The target is 2-amino-4-hydroxy-6-hydroxymethyldihydropteridine pyrophosphokinase from Treponema.

Target sequence: MKNAVVLGLGSNASLCRNGRMLESMHILEKACRALALFIDDMHVSSVYETPPMYVKEQKNFYNMALCGFFGGDPFELLQLTQKVEAEYGRDRLNEIRFGPRSLDIDIELFGDMRIRTDSLEIPHPRLCERAFVLIPMLEILPLCADIQNGTFYENCLKSADGSGIKKFCGPFKIT

Starting binder: VEEEVREVLERLELIAEDTNFTEAYEELYEMMRAMRKSMGKEGRRAFIERFIEIARELDDAEERRR

This is the structural model for those sequences.
């Protein structure tokens, strides 16, 4: 049985001025290609840029969302998203030459399920507070049948601080 | 099912050696979609994880050729 799912993806790779944006786009695009191996009928959002909002963290963050269908259970999805993070994300501190590769993949929604365990919480506990997730997610929710409560998340966005978040580029072409 | 899985793995190895990365990615998606339609739940995650690793190796090979 397949469930409609929403994933949030983020990357804040270190790059030169123009190449920095390309590096994060490469990480996000490659992650999407890997996720398409197990997420069916996948739709991806535009990529959004979040300026540095914290005091000394002067790294831009790039966020997107995707939706589609997954035929396993939520813990299986977690294992697979963690595998993608491991393959495409890297610790930048000691290997800056080959990959300021920082990749985060969060399961935001899994059908109508509510899951609260030590290892997994769905919907993501801070989803309604995170404009950098809500904005790309709301872009694609009309394309993903059965992901409901778009009105609920639209209302969340009204209260979330989305200042400074801007569309950076349109959706990747994954297949 | 087991024979089909073995054939997929052999083909992915050939694609990786071919260095035609656009074709390799298209074959990878086609093989995964076909396999998931014919495969039960047992062992499916392990095979998907293997495909993720192969996709990463294709990405690395493509970057080295640049």
């Amino acid at each position: 049985m397949k469930n409609a799912v929403v994933l949030g993806l983020g990357s804040n790779a270190s790059l030169c001025r123009n190449g920095r944006m390309l590096e994060s786009m490469h990480i996000l695009e490659k992650a999407c290609r890997a996720l398409a191996l197990f997420i069916d009928d996948m739709h991806v959002s535009s990529v959004y840029e979040t300026p540095p909002m914290y005091v000394k963290e002067q790294k831009n963050f790039y966020n997107m969302a995707l939706c589609g269908f997954f035929g396993g259970d939520p813990f299986e999805l977690l294992q697979l998203t963690q595998k993608v993070e491991a393959e495409y994300g890297r610790d930048r501190l000691n290997e800056i030459r080959f990959g300021p590769r920082s990749l985060d993949i969060d399961i935001e929604l899994f059908g109508d399920m509510r899951i609260r365990t030590d290892s997994l919480e769905i919907p993501h506990p801070r989803l309604c507070e995170r404009a950098f997730v809500l904005i790309p997610m709301l872009e694609i929710l009309p394309l993903c049948a059965d992901i409901q409560n778009g009105t609920f998340y639209e209302n969340c966005l009204k209260s979330a601080d989305g200042s400074g978040i801007k569309k950076f580029c349109g959706p990747f072409k994954i297949t | 099912v087991e024979e089909e899985v073995r054939e997929v793995l052999e083909r992915l190895e050939l694609i990786a050696e071919d260095t035609n990365f656009t074709e390799a990615y298209e074959e990878l998606y086609e093989m995964m979609r076909a396999m998931r339609k014919s495969m039960g739940k047992e062992g499916r995650r392990a095979f998907i994880e293997r495909f993720i690793e192969i996709a990463r190796e294709l990405d690395d090979a493509e970057e080295r050729r640049r």

Every structure and outcome here comes from comparing computed models, and none is measured.

Would you keep V to I at binder position 5, or drop it? Drop it; predicted binding suffers. V5, in the first helix, has no steady target contact, yet the variant cannot be placed reliably on the target. The contacts don't explain why.

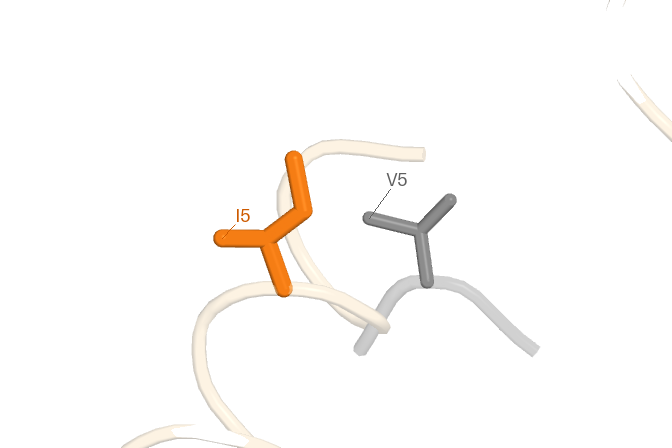
V to I at position 5, overlaid on the earlier pose with no target residue near enough to draw; close-ups show old side chains in gray, new ones in orange and target residues in blue. Here and below, any dashes link polar atoms that lie close in one sampled model; the text follows the consensus of the predictions, so the two can differ.

Does F to A at position 47 damage the interface? No, it is predicted to help, and this variant becomes the reference that later rounds must beat. In the third helix, F47 has no lasting contact, while A47 nestles against the target's F38. Binder K41 also gains a salt bridge to target D73. Removing the ring may let the helix settle better.

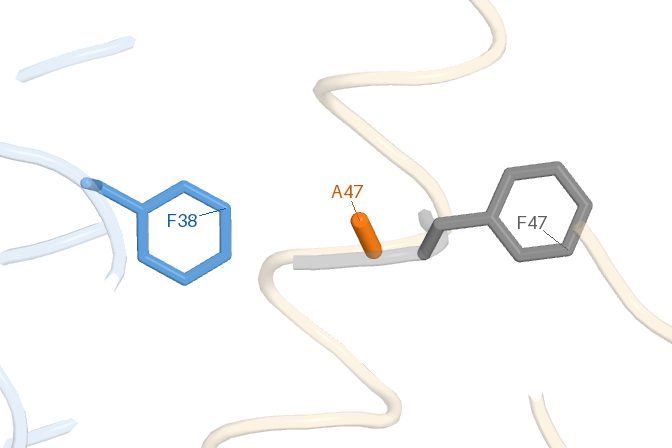
F to A at position 47, with target F38.

How do M to S at position 32 and R to K at position 56 affect recognition? Modelled recognition improves, and both join the reference. In the second helix, M32 touches the target's L37 and F38; S32 keeps L37 and hydrogen-bonds to its backbone. K56 trades arginine's hydrogen bond to the target's E87 backbone for packing against that residue, and still holds Y88. Binder F51 now reaches F38. Either mutation could be responsible.

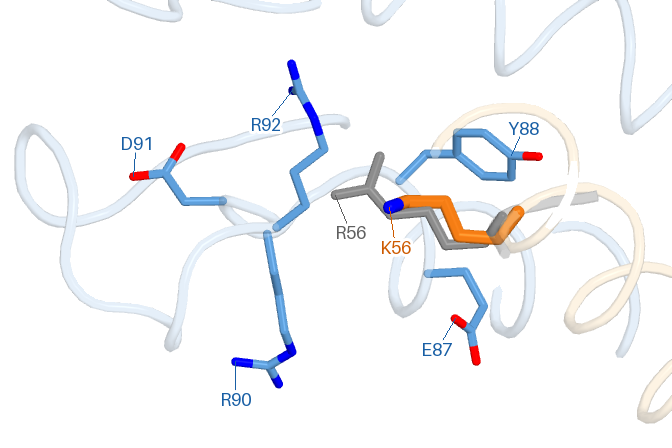
R to K at position 56, with target E87, Y88 and R92.

Keep or drop E to S at position 49 with E to L at position 63? Drop them; predicted binding falls sharply, with no dependable pose. E49 hydrogen-bonds to target Q79 and pairs with K83, while E63 only grazes K30. Losing two acids near target lysines is a plausible cause.

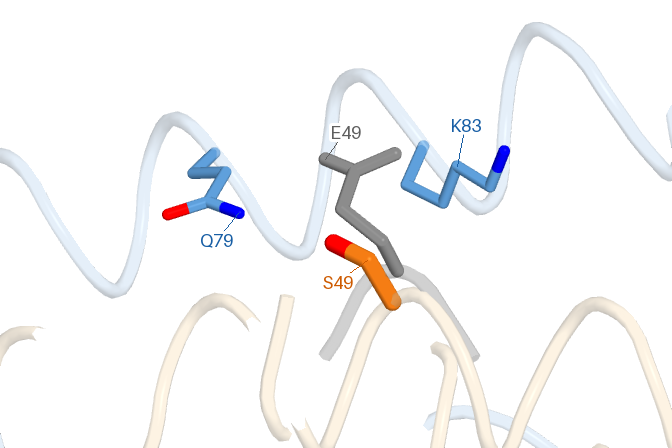
E to S at position 49, overlaid on the earlier pose, with target Q79 and K83.

Do K to R at position 41 and F to L at position 51 harm the interface? No, predicted binding holds, and the reference stays. R41 keeps lysine's salt bridge to target D73 and adds one to E76. L51 gives up the ring's contact with target F38 and merely brushes L37, and several contacts with Q79 disappear. Gains and losses may cancel.

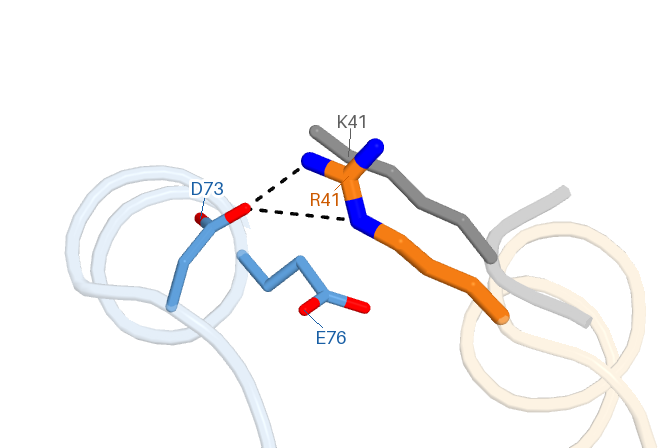
K to R at position 41, with target D73 and E76.

What do I to T at position 52 and E to F at position 53 do to recognition? It suffers in the model, so neither is kept. I52 sits among the target's A34, F38, L80, K83, V84 and E87, whereas the smaller, polar T52 reaches only K83. F53 loses glutamate's salt bridge to K83 and finds no steady partner. The pair probably weakens both hydrophobic and charge complementarity.

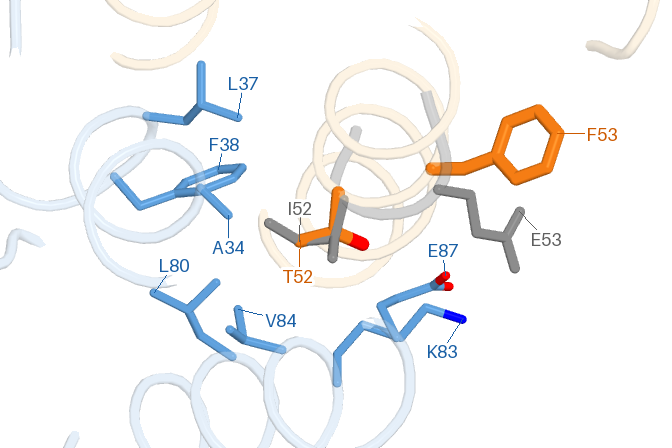
I to T at position 52 and E to F at position 53, with target residues including F38, L80, K83 and V84.

Would you keep R to E at position 36 with E to I at position 49? No; predicted binding is far worse. R36 hydrogen-bonds to the target's L37 backbone, rests on F38 and pairs with D40. E36 instead puts a negative charge beside D40, likely repelling it. I49 touches target L80 and K83 but cannot make glutamate's polar bonds.

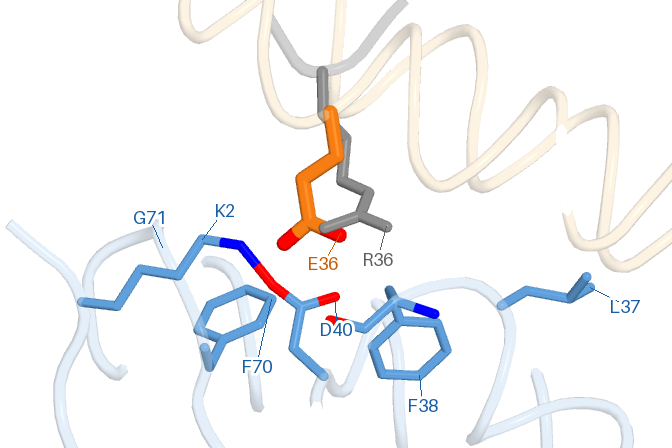
R to E at position 36, with target L37, F38 and D40.

Is the interface damaged by R to T at position 45 and A to E at position 47? No, computed binding is about level, and the reference is unchanged. T45 loses arginine's contact with target E76 but keeps a backbone hydrogen bond to Q79, while E47 only skims F38. Binder R44 picks up E76, perhaps compensating, although the salt bridges from binder K41 and E53 lapse.

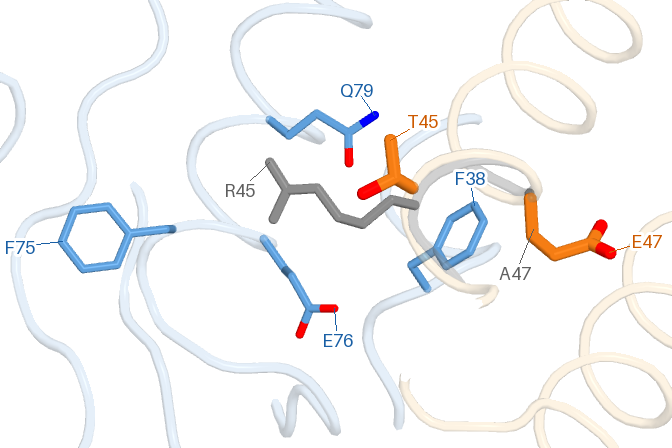
R to T at position 45 and A to E at position 47, with target F38, E76 and Q79.

How does recognition respond to R to K at position 45 and D to E at position 59? It is predicted to improve, making this the new reference. Of arginine's contacts, K45 retains only the backbone hydrogen bond to target Q79. E59 keeps aspartate's contacts with target K30 and R33 but releases Y88. The gain may lie in the second helix, where binder F21 now meets R33 and Y25 hydrogen-bonds to the backbone of R33 and A34.

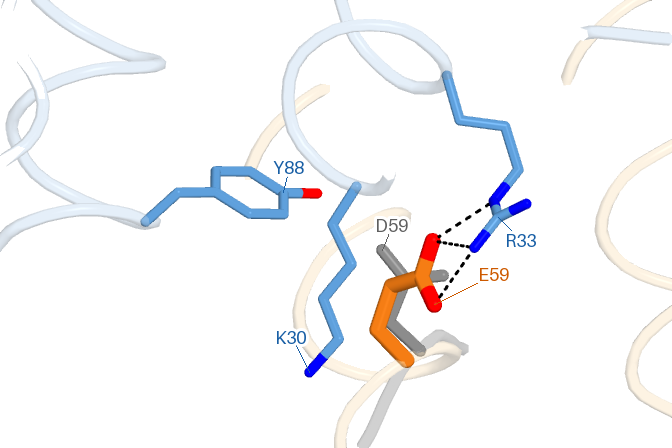
D to E at position 59, with target K30, R33 and Y88.

Keep or drop L to R at position 9 with E to D at position 59? Drop them; modelled binding is much poorer. D59 regains target Y88, but those new contacts from binder F21 and Y25 vanish. Neither residue at position 9 steadily touches the target. Since D59 served in earlier references, R9 may be contributing by disturbing the binder's fold.

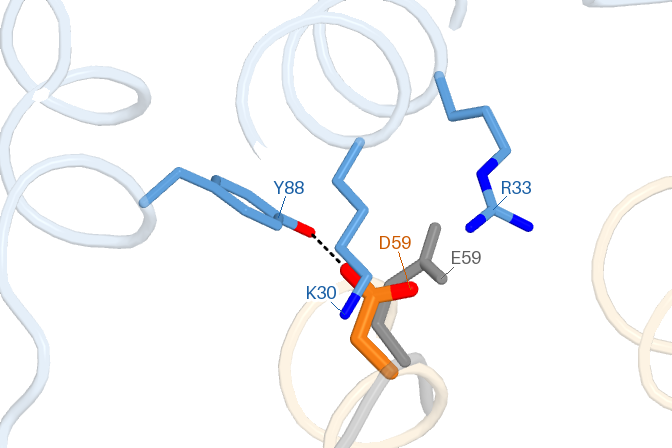
E to D at position 59, with target K30, R33 and Y88.

Do R to M at position 36 and K to R at position 56 hurt the interface? Yes, badly in the prediction, and both are discarded. M36 still touches target F38 but cannot bond to D40 or the L37 backbone. R56 keeps target Y88, loses E87 and approaches the like-charged R92. Either loss could matter.

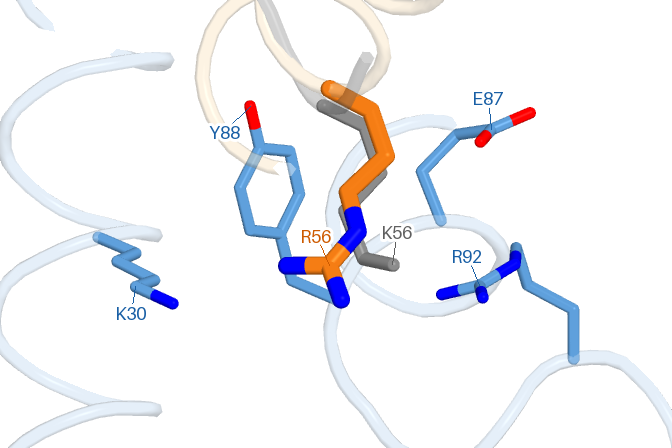
K to R at position 56, with target E87, Y88 and R92.

What does K to L at position 41 do to recognition? Predicted recognition drops steeply, leaving no reliable pose, so lysine stays. Leucine cannot form its salt bridge to target D73, and this acidic patch probably suits a positive side chain. That bridge lapses without penalty in round 8, however, so it may not be the whole explanation.

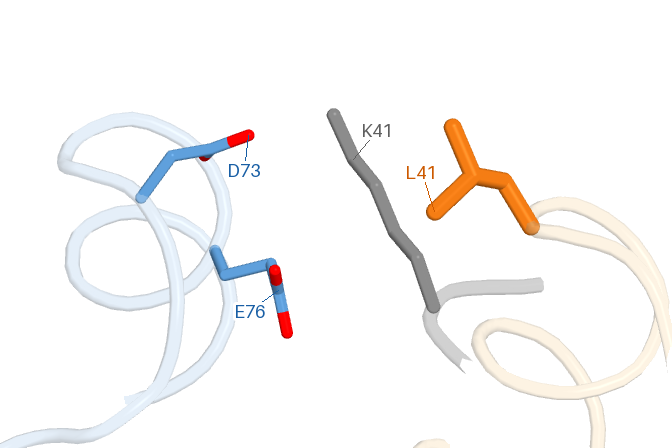
K to L at position 41, overlaid on the earlier pose, with target D73 and E76.

Would you keep R to L at position 36 with R to F at position 44? No; expected binding is far weaker, and the binder's placement is uncertain. These arginines pair with the target's D40 and E76, respectively. Hydrophobic replacements would leave both acids without those partners.

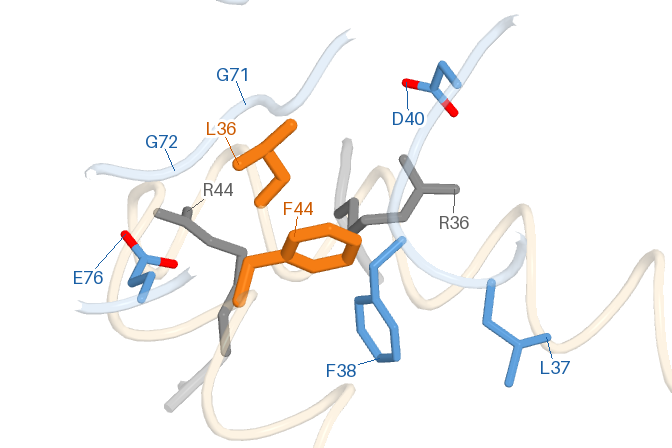
R to L at position 36 and R to F at position 44, overlaid on the earlier pose, with target F38, D40 and E76.

Does R to I at position 36 with E to A at position 49 damage the interface? Yes, severely in the model, which finds no trustworthy pose; the reference stands. Isoleucine cannot supply R36's polar bonds, and alanine shortens a side chain that lies against target K83. Both changes could contribute.

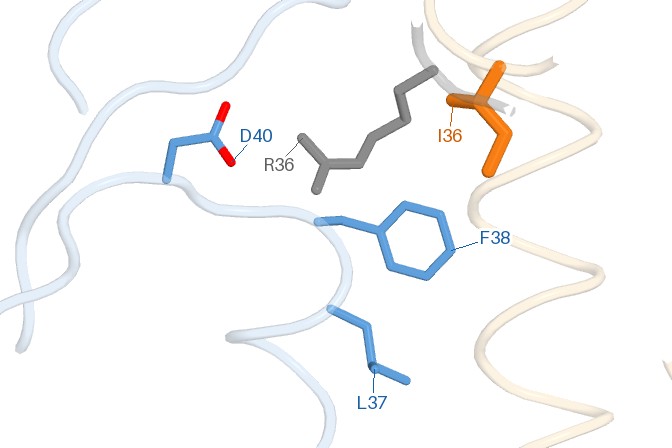
R to I at position 36, overlaid on the earlier pose, with target L37, F38 and D40.

How is recognition affected by R to M at position 36 and I to A at position 48? It is predicted to be far worse, with no settled pose, so neither is adopted. I48 fills space between the target's F38, Q79 and L80, where alanine would likely leave a gap. M36 still allows a pose in round 11, which hints that I48 matters, though the reference's K56 also differs from that variant.

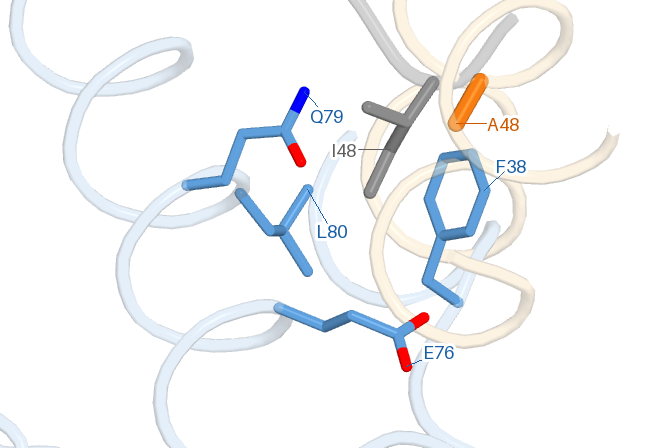
I to A at position 48, overlaid on the earlier pose, with target F38, Q79 and L80.

Keep or drop E to V at position 49 with F to I at position 51? Drop them; computed binding suffers greatly. V49 has only faint contact with target Q79 and K83. I51 keeps F38 and adds L37, but binder M35 loses F38. Both new residues branch near the backbone, which may suit the helix poorly; the contacts alone hardly explain so large a fall.

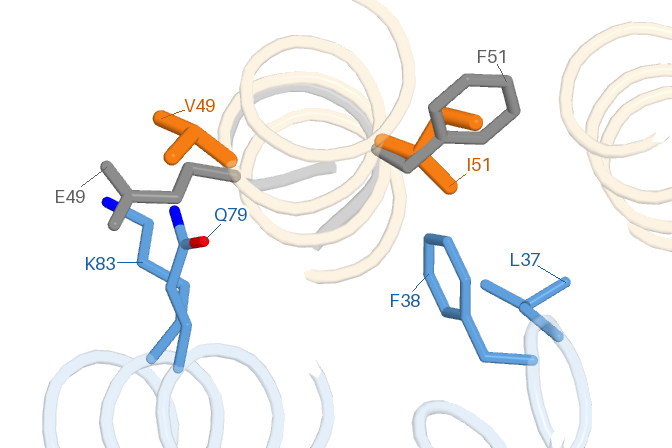
E to V at position 49 and F to I at position 51, with target L37, F38, Q79 and K83.

The best design is the reference from round 9, predicted to bind far better than the start and with a confidently modelled interface. It carries M to S at position 32, R to K at 45, F to A at 47, R to K at 56 and D to E at 59.

Final binder: VEEEVREVLERLELIAEDTNFTEAYEELYEMSRAMRKSMGKEGRKAAIERFIEIAKELEDAEERRR

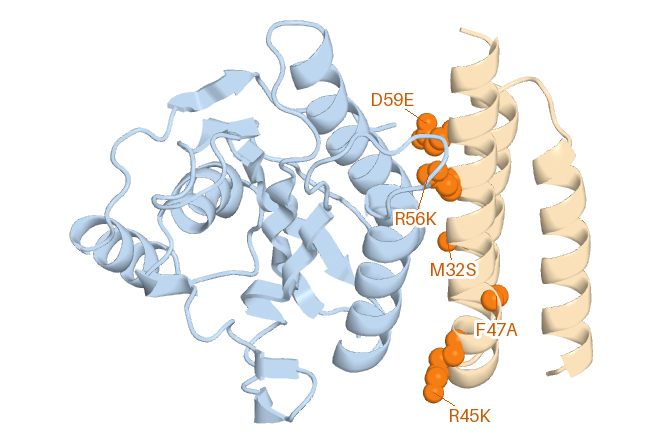
The final complex, with the target in pale blue, the binder in pale orange and side chains that differ from the start as orange spheres.

The predictions favor a hydrophobic center, with binder I48 and I52 against the target's F38 and L80, supported by M35 and F51. Binder Y25, L28, Y29 and a small, polar S32 cover target L37, while F21 meets R33. Alanine is preferred to phenylalanine at position 47.

Around that center, they favor matched charges: binder R36, K41 and R44 facing target D40, D73 and E76, and binder E53, E59 and E63 facing K83, R33 and K30. Binder K56 lies along target E87 and Y88, while position 45 accepts several side chains.

The models argue against a hydrophobic residue at 41, shrinking the central isoleucines, and assuming that first-helix positions are free to change. Every variant replacing R36 or E49 is predicted to be far worse, so both are worth keeping, though neither is tested alone.